Scientist: The target is a transcriptional regulator: MPDDLFKALADPTRRTILDELTEQSGQTLFEICARLSMKHRLGISRQAVSQHLAVLEAAGLVETRREGRYKFHDLNTAPLRQITERWPTHDTPEPEERTP

The starting antibody Fv is: VH: QVQLVQSGAEVKKPGSSVKVSCKASGGTFSSGAVSWVRQAPGQGLEYLGYIALIYDYTNYNEKFKGRVTITADKSTSTAYMELSSLRSEDTAVYYCARFNILDIFSDDDDFVWGQGTMVTVSS VL: DVVMTQSPLSLPVTLGQPASISCRSSQSIVEDDAEPLLNWFQQRPGQSPRRLIYKLDKRDSGVPDRFSGSGSGTDFTLKISRVEAEDVGVYYCMQIEILSLTFGQGTKLEIK

The two are predicted to dock like this:
């Protein structure tokens, strides 16, 4: 399970897909492919994008839902908590005063 | 309601160029795509290319790549198709057609054709 | 890349009878991973094409309910339940692709 998350995040195309779903969740495969091709100028096939989405779904970062015959891909960032739980983030600490 | 009005018919000599305009009215121009399709006498529809306005992205049919240039002027809501090195085989009616490539699933999904522009190439 | 093949290319029909036009794509569209962006256009003699059906089976505004679209995978069908004189013309299927629009060859519908 944790290995699935890190493997899913390692690929730059999958990170671009996550970025696009952050801007607009609830996209079909066609919409994702269109943005990857036109906005990001990626020469990637529909089948390859579908495989990337399957990897993201297996890692829990993408959830799918159907409305009629259309399949929408929704962003789910909940699994990313595993990273901050394993390596907690902190506010930048203020310098401690020194006492003589 | 989107309407597309194209420039008038042209008679051209072989080796010259033609530039056809397609002015859109009604609806949102900047978020759509304008495609160009031609039809030779007695023949079917043949795709030339499109421009997706939101990303300034152009795509061309490989058959015409190098001879076709598609542009748009967002301030006048007008798309243009220029075909160079004309041959008699390029005699056709040239259509523009507008659609929303990223909004195909919205209630605003339209596919609207211009009236066509006859281009005759003869010596 | 994608080739759309229509059959028949010529379709003589008796007024009031049904008509069926087939369109086959060279590549399967997986329904779980893709939407059917299949369109049907009608071109009456001397006119620009007009859209009849979009998204496989949705009728465009003002299109009579005698027109219906169906299909899945690679096989798509336009049906006219009862042909009227105004239905004379050429019918095209068209698939919207990211990088192109792909038309079938057209089917000329005529009244016998």
């Amino acid at each position: 399970m944790p290995d699935d998350l890190f493997k899913a995040l390692a690929d730059p195309t999958r990170r671009t897909i996550l970025d696009e779903l952050t801007e607009q969740s609830g996209q079909t495969l066609f919409e994702i492919c269109a943005r990857l091709s036109m906005k990001h100028r990626l020469g990637i096939s529909r089948q390859a994008v579908s495989q990337h989405l399957a990897v993201l779904e297996a890692a829990g970062l993408v959830e799918t839902r159907r409305e009629g015959r259309y399949k929408f891909h929704d962003l789910n960032t909940a699994p990313l908590r595993q990273i901050t739980e394993r390596w907690p983030t902190h506010d930048t600490p203020e310098p401690e005063e020194r006492t003589p | 309601q989107v309407q597309l009005v194209q420039s008038g018919a042209e008679v051209k000599k072989p080796g010259s160029s033609v530039k056809v305009s397609c002015k859109a009215s009604g609806g949102t121009f900047s978020s759509g795509a304008v495609s160009w399709v031609r039809q030779a006498p007695g023949q079917g529809l043949e795709y030339l290319g499109y421009i997706a306005l939101i990303y300034d992205y152009t795509n061309y049919n490989e058959k015409f790549k190098g001879r076709v240039t598609i542009t748009a002027d967002k301030s006048t809501s007008t798309a243009y198709m220029e075909l160079s090195s004309l041959r008699s085989e390029d005699t056709a009616v040239y259509y523009c057609a507008r659609f929303n490539i990223l909004d195909i699933f919205s209630d605003d999904d339209d596919f609207v054709w211009g009236q066509g522009t006859m281009v005759t190439v003869s010596s | 890349d994608v080739v759309m093949t229509q059959s028949p290319l010529s379709l003589p029909v008796t007024l009031g009878q049904p008509a069926s036009i087939s369109c086959r794509s060279s590549q399967s569209i997986v329904e779980d991973d893709a939407e059917p962006l299949l369109n049907w256009f009608q071109q009456r003699p001397g006119q620009s094409p007009r859209r009849l059906i979009y998204k496989l089976d949705k009728r465009d505004s003002g299109v009579p309910d005698r027109f219906s679209g169906s299909g899945s995978g690679t096989d798509f069908t336009l049906k006219i339940s009862r042909v009227e004189a105004e239905d004379v013309g050429v019918y095209y299927c068209m698939q919207i692709e990211i990088l192109s629009l792909t038309f079938g060859q057209g089917t000329k519908l005529e009244i016998k």

All structures and outcomes here are computed, not measured.

Evaluate H:Y55H + L:D32G + L:L37F: better binder, worse binder, or equivalent?

Colleague: Worse binder, by prediction. With heavy (H:) and light (L:) chains numbered sequentially and target residues unprefixed, H:Tyr55 in CDR-H2 originally rests against Met38 and Lys39. In CDR-L1, L:Asp32 forms a salt bridge with Arg66 and L:Leu37 meets Phe30. The variant cannot be placed reliably, so its contacts offer no explanation.

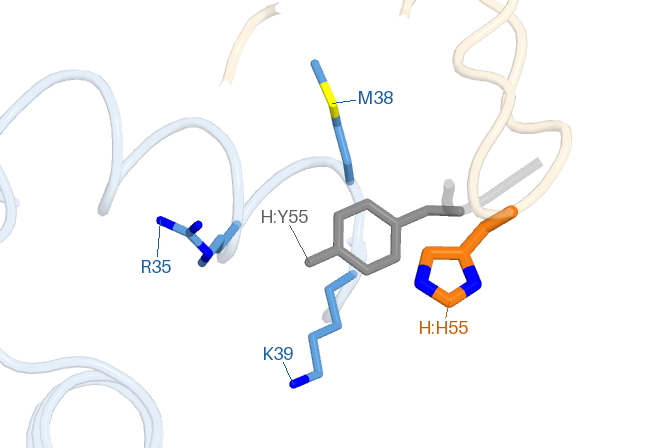
H:Y55H overlaid on the earlier pose near Met38 and Lys39, with the old side chain gray, the new orange and target residues blue. Here and below, any dashes link polar atoms that lie close in one sampled model; only those that persist from model to model count as bonds in the text.

Scientist: So if I introduce H:A52V + H:D103N + H:F105M, does binding go down?

Colleague: No, it is predicted to go up, and this becomes the template for further changes. The larger H:Val52 sits against Met38, which alanine only grazes. In CDR-H3, H:Asn103 hydrogen-bonds to Gln24 and Arg35, where aspartate has no stable partner. Flexible H:Met105 keeps phenylalanine's contacts with Thr28, Glu31 and Tyr70 and adds Phe72. Any of the three could contribute.

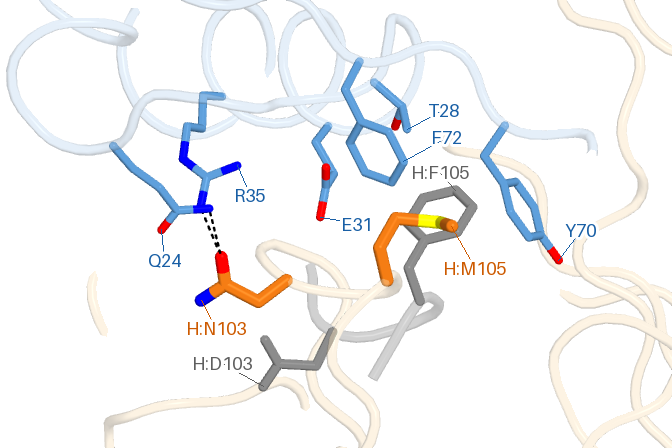
H:F105M + H:D103N with Gln24, Arg35, Tyr70 and Phe72.

Scientist: Would L:D32T + L:D33P + L:I98E be worth keeping?

Colleague: No, predicted binding declines sharply, and the pose shifts. L:Ile98 in CDR-L3 covers Phe30, Cys33 and Ala34; glutamate loses them all, plausibly because charge suits that nonpolar patch poorly. L:Thr32 trades hydrogen bonds to Ser50 and Arg66 for contact with Leu29, while L:Pro33 merely brushes Arg66.

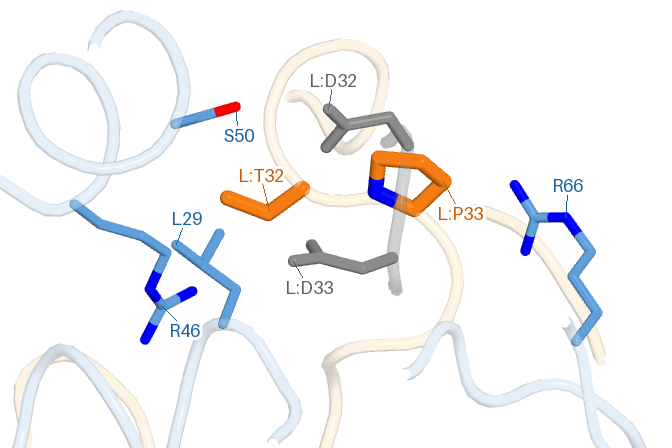
L:D32T + L:D33P with Leu29, Ser50 and Arg66.

Scientist: If the template acquires H:V52A + L:I29L + L:E35I, which direction does binding move?

Colleague: Downward, the predictions say. H:Ala52 gives up most of the Met38 contact, suggesting that valine's extra bulk is useful. In CDR-L1, L:Leu29 loses a faint touch on Arg46, and L:Ile35 lies against Arg69 and Tyr70 as glutamate does.

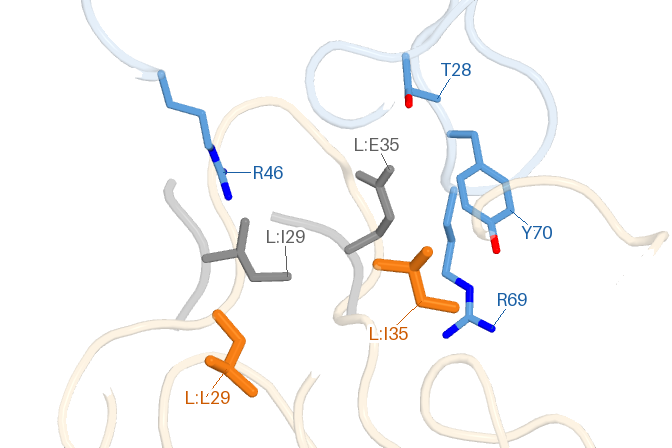
L:E35I + L:I29L with Arg46, Arg69 and Tyr70.

Scientist: Choose one label for L:V30L + L:E35L + L:L56V: beneficial, detrimental, or neutral.

Colleague: Neutral, as modelled, so the template stays. L:Leu30 loses a marginal contact with Arg46, L:Leu35 loosens from Arg69 and Tyr70, and L:Val56 in CDR-L2 still reaches Arg69. These positions seem to allow some variation.

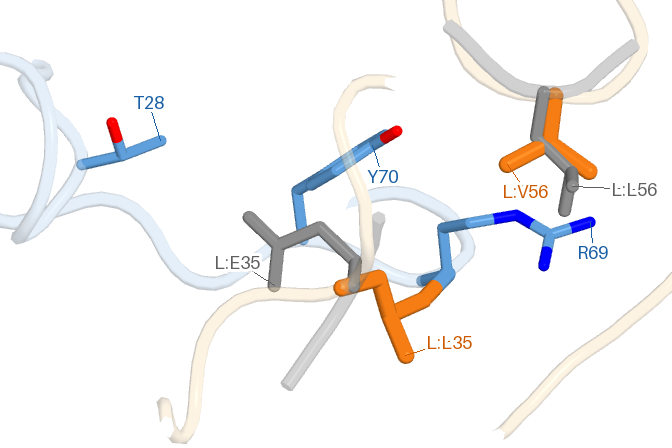
L:E35L + L:L56V with Arg69 and Tyr70.

Scientist: Tell me plainly whether H:Y50D + H:D56Y + L:L56P helps or harms binding.

Colleague: It harms predicted binding greatly. The H:Tyr50 ring in CDR-H2 leans on Met38, and short, charged aspartate loses that contact, a likely cost. L:Pro56 retains little of leucine's contact with Arg69, while H:Tyr56, like the aspartate it replaces, only skims Arg41.

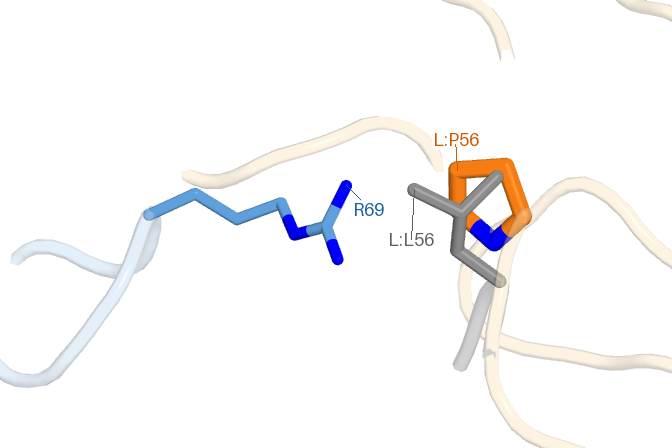
L:L56P beside Arg69.

Scientist: Evaluate H:L102K + L:D33E + L:E97D: better, worse, or equivalent?

Colleague: A far worse binder, as computed. H:Leu102 in CDR-H3 nestles against Ala34 and Arg35 on a target helix. Lysine disengages, perhaps repelled by Arg35, and neighboring H:Asn103 loses both hydrogen bonds. L:Asp97 gains a salt bridge to Arg46 and L:Glu33 grazes Arg66 and Arg69, without compensating.

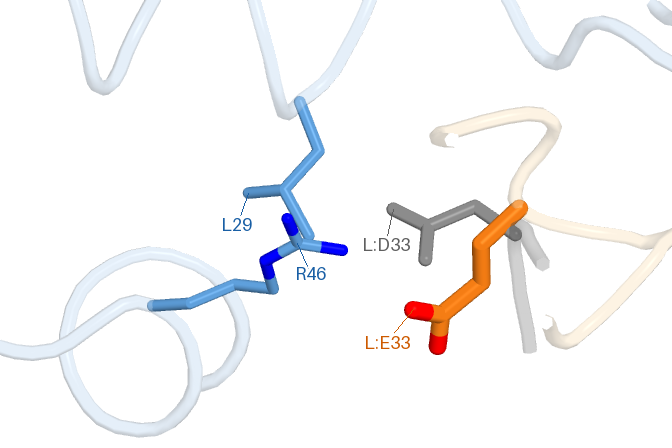
L:D33E with Leu29 and Arg46.

Scientist: So if I introduce H:V52G + H:M105R + L:V30L, does binding go down?

Colleague: Yes, a steep drop is predicted. H:Gly52 has no side chain to offer Met38. H:Arg105 pairs with Glu31 and keeps Phe72, but abandons methionine's packing against Thr28 and Tyr70. Lost packing seems the likelier cause, since L:V30L also appears in a neutral trial.

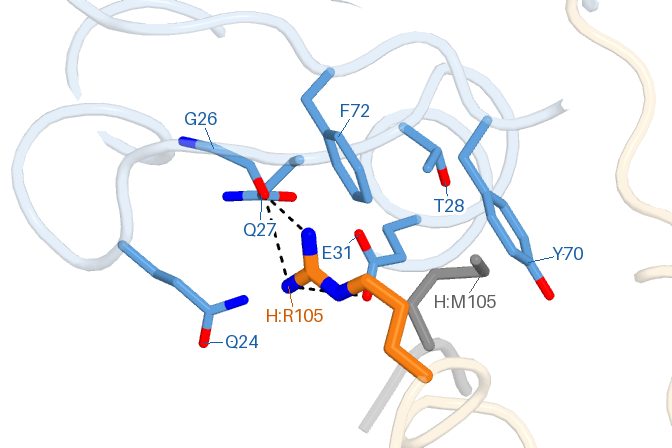
H:M105R with Gly26, Glu31, Tyr70 and Phe72.

Scientist: If H:Y50I + L:L56E + L:I98A were adopted, would it be worth keeping?

Colleague: No, modelled binding declines. H:Ile50 loses Met38, so nonpolar character alone may not replace tyrosine's reach. Little L:Ala98 leaves Cys33 and Ala34 and scarcely reaches Phe30. A new salt bridge from L:Glu56 to Arg69 does not rescue the combination.

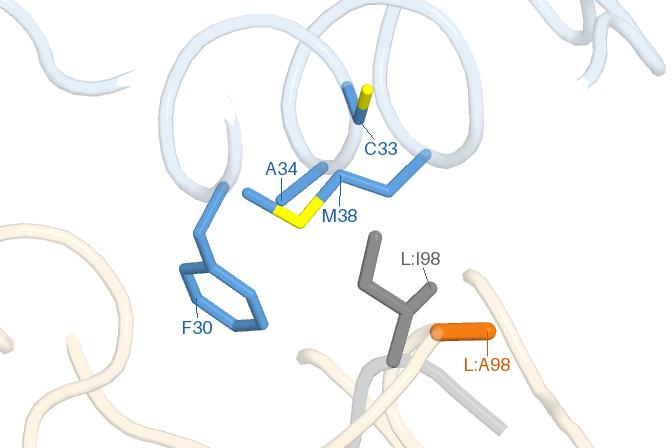
L:I98A with Phe30, Cys33 and Ala34.

Scientist: Suppose the template acquires L:L37F + L:E97D + L:L99S. Which way does binding move?

Colleague: Upward, by prediction, making this the new template. L:Phe37 keeps leucine's contact with Phe30 and adds Tyr70, plausibly a good aromatic fit. In CDR-L3, L:Asp97 only brushes Phe30 and L:Ser99 has no lasting contact, like their predecessors. The contacts point to the ring, but it is never changed alone, and it also appears in the unfavorable first trial.

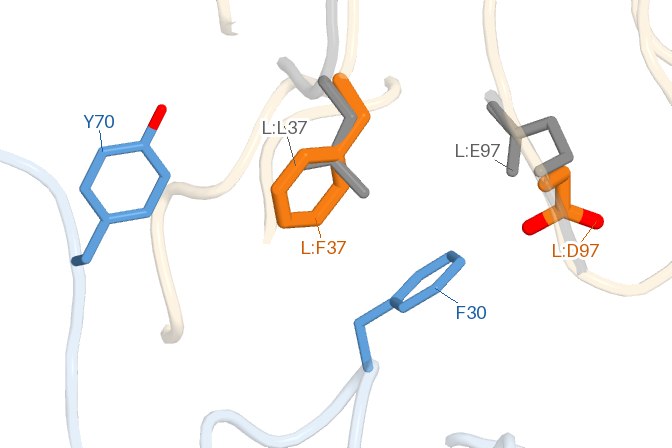
L:L37F + L:E97D with Phe30 and Tyr70.

Scientist: Is H:N100D + H:D109N + L:E35L beneficial, detrimental, or neutral?

Colleague: Neutral in the predictions, so it is not adopted. Neither CDR-H3 position holds the target before or after. In this template L:Glu35 hydrogen-bonds to Thr28 and the backbone of Leu29 and Phe30, and pairs with Arg46. Leucine forfeits all that, so the contacts do not explain the unchanged result.

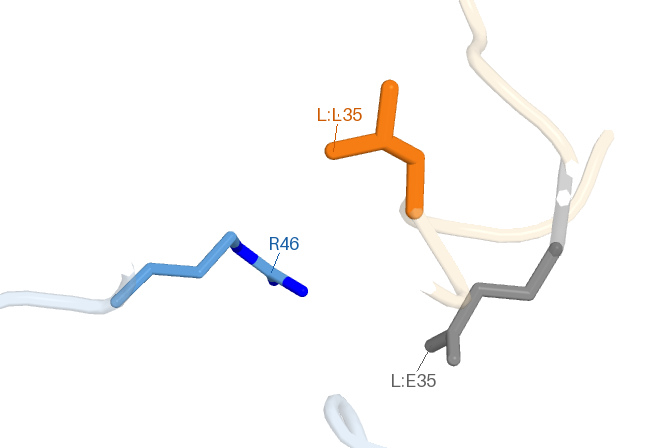
L:E35L near Arg46, with the old binder overlaid on the new pose.

Scientist: Tell me plainly whether L:D32E + L:E35L + L:K58I helps or harms.

Colleague: It harms computed binding. The longer L:Glu32 keeps the charge but loses the Ser50 hydrogen bond. L:Leu35 swaps its polar network for packing against Arg69 and Tyr70, and L:Ile58, like lysine, makes no stable contact. Since L:E35L appears in two neutral trials, the short reach of L:Asp32 may be what matters.

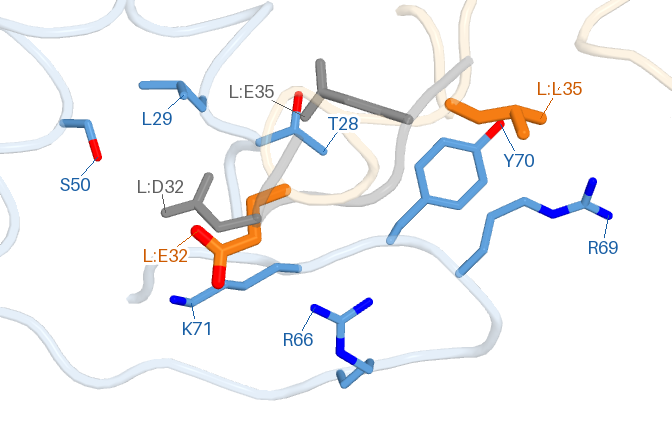
L:E35L + L:D32E with Ser50, Arg66, Arg69 and Tyr70.

Scientist: Evaluate H:N100D + H:L102F + L:L56V: better, worse, or equivalent?

Colleague: A worse binder is expected. H:Phe102 still meets Ala34 and Arg35 but loses leucine's backbone hydrogen bond to Arg35. H:Asp100 stays unengaged and L:Val56 keeps Arg69. Both occur in neutral trials, which casts suspicion on the bulky ring.

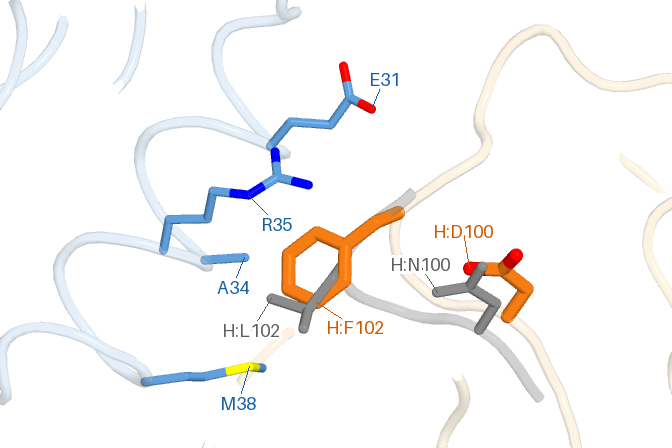
H:L102F + H:N100D with Ala34, Arg35 and Met38.

Scientist: If I introduce H:N103R + L:D32W + L:D97V, does binding go down?

Colleague: Yes, predicted binding drops a long way. H:Arg103 keeps Gln24 and pairs with Glu31, but puts positive charge beside Arg35, asparagine's hydrogen-bond partner. L:Trp32 exchanges the Ser50 bond for packing against Leu29, Phe30 and Arg46, and L:Val97 loses a faint Phe30 contact. Repulsion and bulk may both contribute.

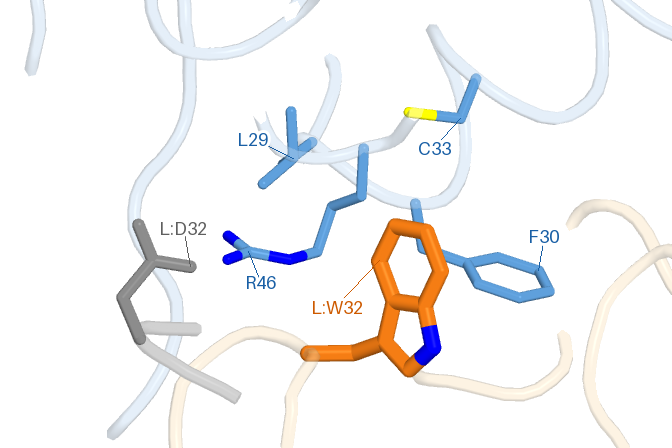
L:D32W near Leu29, Phe30 and Arg46, with the old binder overlaid on the new pose.

Scientist: Would H:V52F + H:L102N + H:M105S be worth keeping?

Colleague: No, modelled binding declines severely. H:Phe52 still contacts Met38, but H:Asn102 leaves Ala34 and Arg35, and H:Ser105 loses Thr28 and Tyr70 while hydrogen-bonding to Glu31. These polar side chains probably cannot replace CDR-H3's hydrophobic packing.

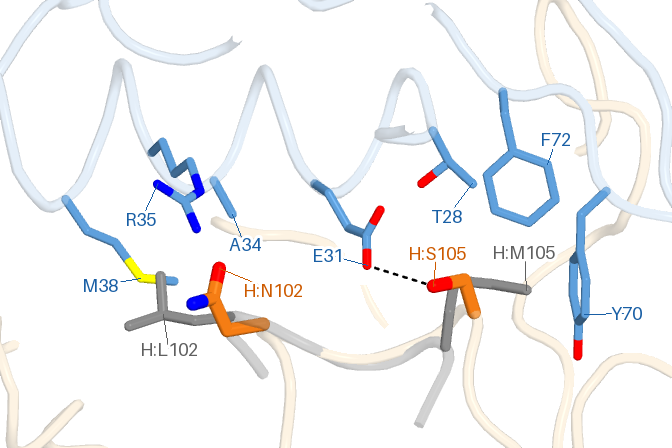
H:M105S + H:L102N with Glu31, Ala34, Arg35 and Tyr70.

Scientist: Which design comes out best overall?

Colleague: The one carrying H:A52V + H:D103N + H:F105M + L:L37F + L:E97D + L:L99S, predicted to bind far better than the start, with a confidently modelled interface: VH: QVQLVQSGAEVKKPGSSVKVSCKASGGTFSSGAVSWVRQAPGQGLEYLGYIVLIYDYTNYNEKFKGRVTITADKSTSTAYMELSSLRSEDTAVYYCARFNILNIMSDDDDFVWGQGTMVTVSS VL: DVVMTQSPLSLPVTLGQPASISCRSSQSIVEDDAEPFLNWFQQRPGQSPRRLIYKLDKRDSGVPDRFSGSGSGTDFTLKISRVEAEDVGVYYCMQIDISSLTFGQGTKLEIK

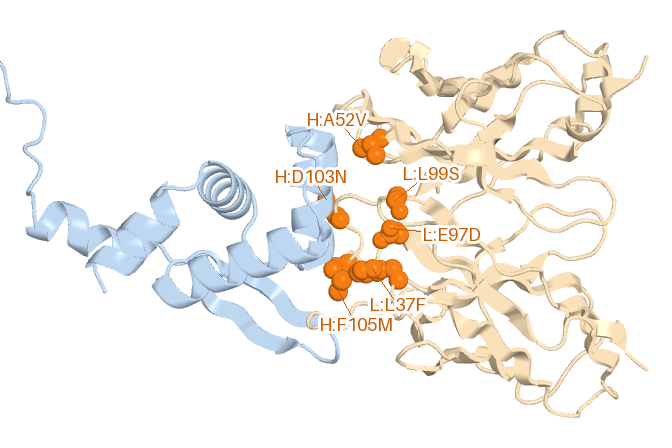
The final complex, with the target pale blue, the binder pale orange and side chains that differ from the start as orange spheres.

Scientist: What does this target want from a binder?

Colleague: The predictions favor hydrophobic cover for the helix spanning Phe30 to Met38, though grouped changes leave individual roles inferred. That means aromatic H:Tyr50 and compact H:Val52 on Met38, aliphatic L:Ile98 and H:Leu102 around Ala34, and aromatic L:Phe37 against Phe30 and Tyr70. Nearby, they favor flexible H:Met105 reaching Phe72, neutral H:Asn103 bonding to Gln24 and Arg35, and short L:Asp32 bonding to Ser50. They disfavor shrinking or charging the hydrophobic residues, placing positive charge beside Arg35, and sacrificing packing for a new salt bridge.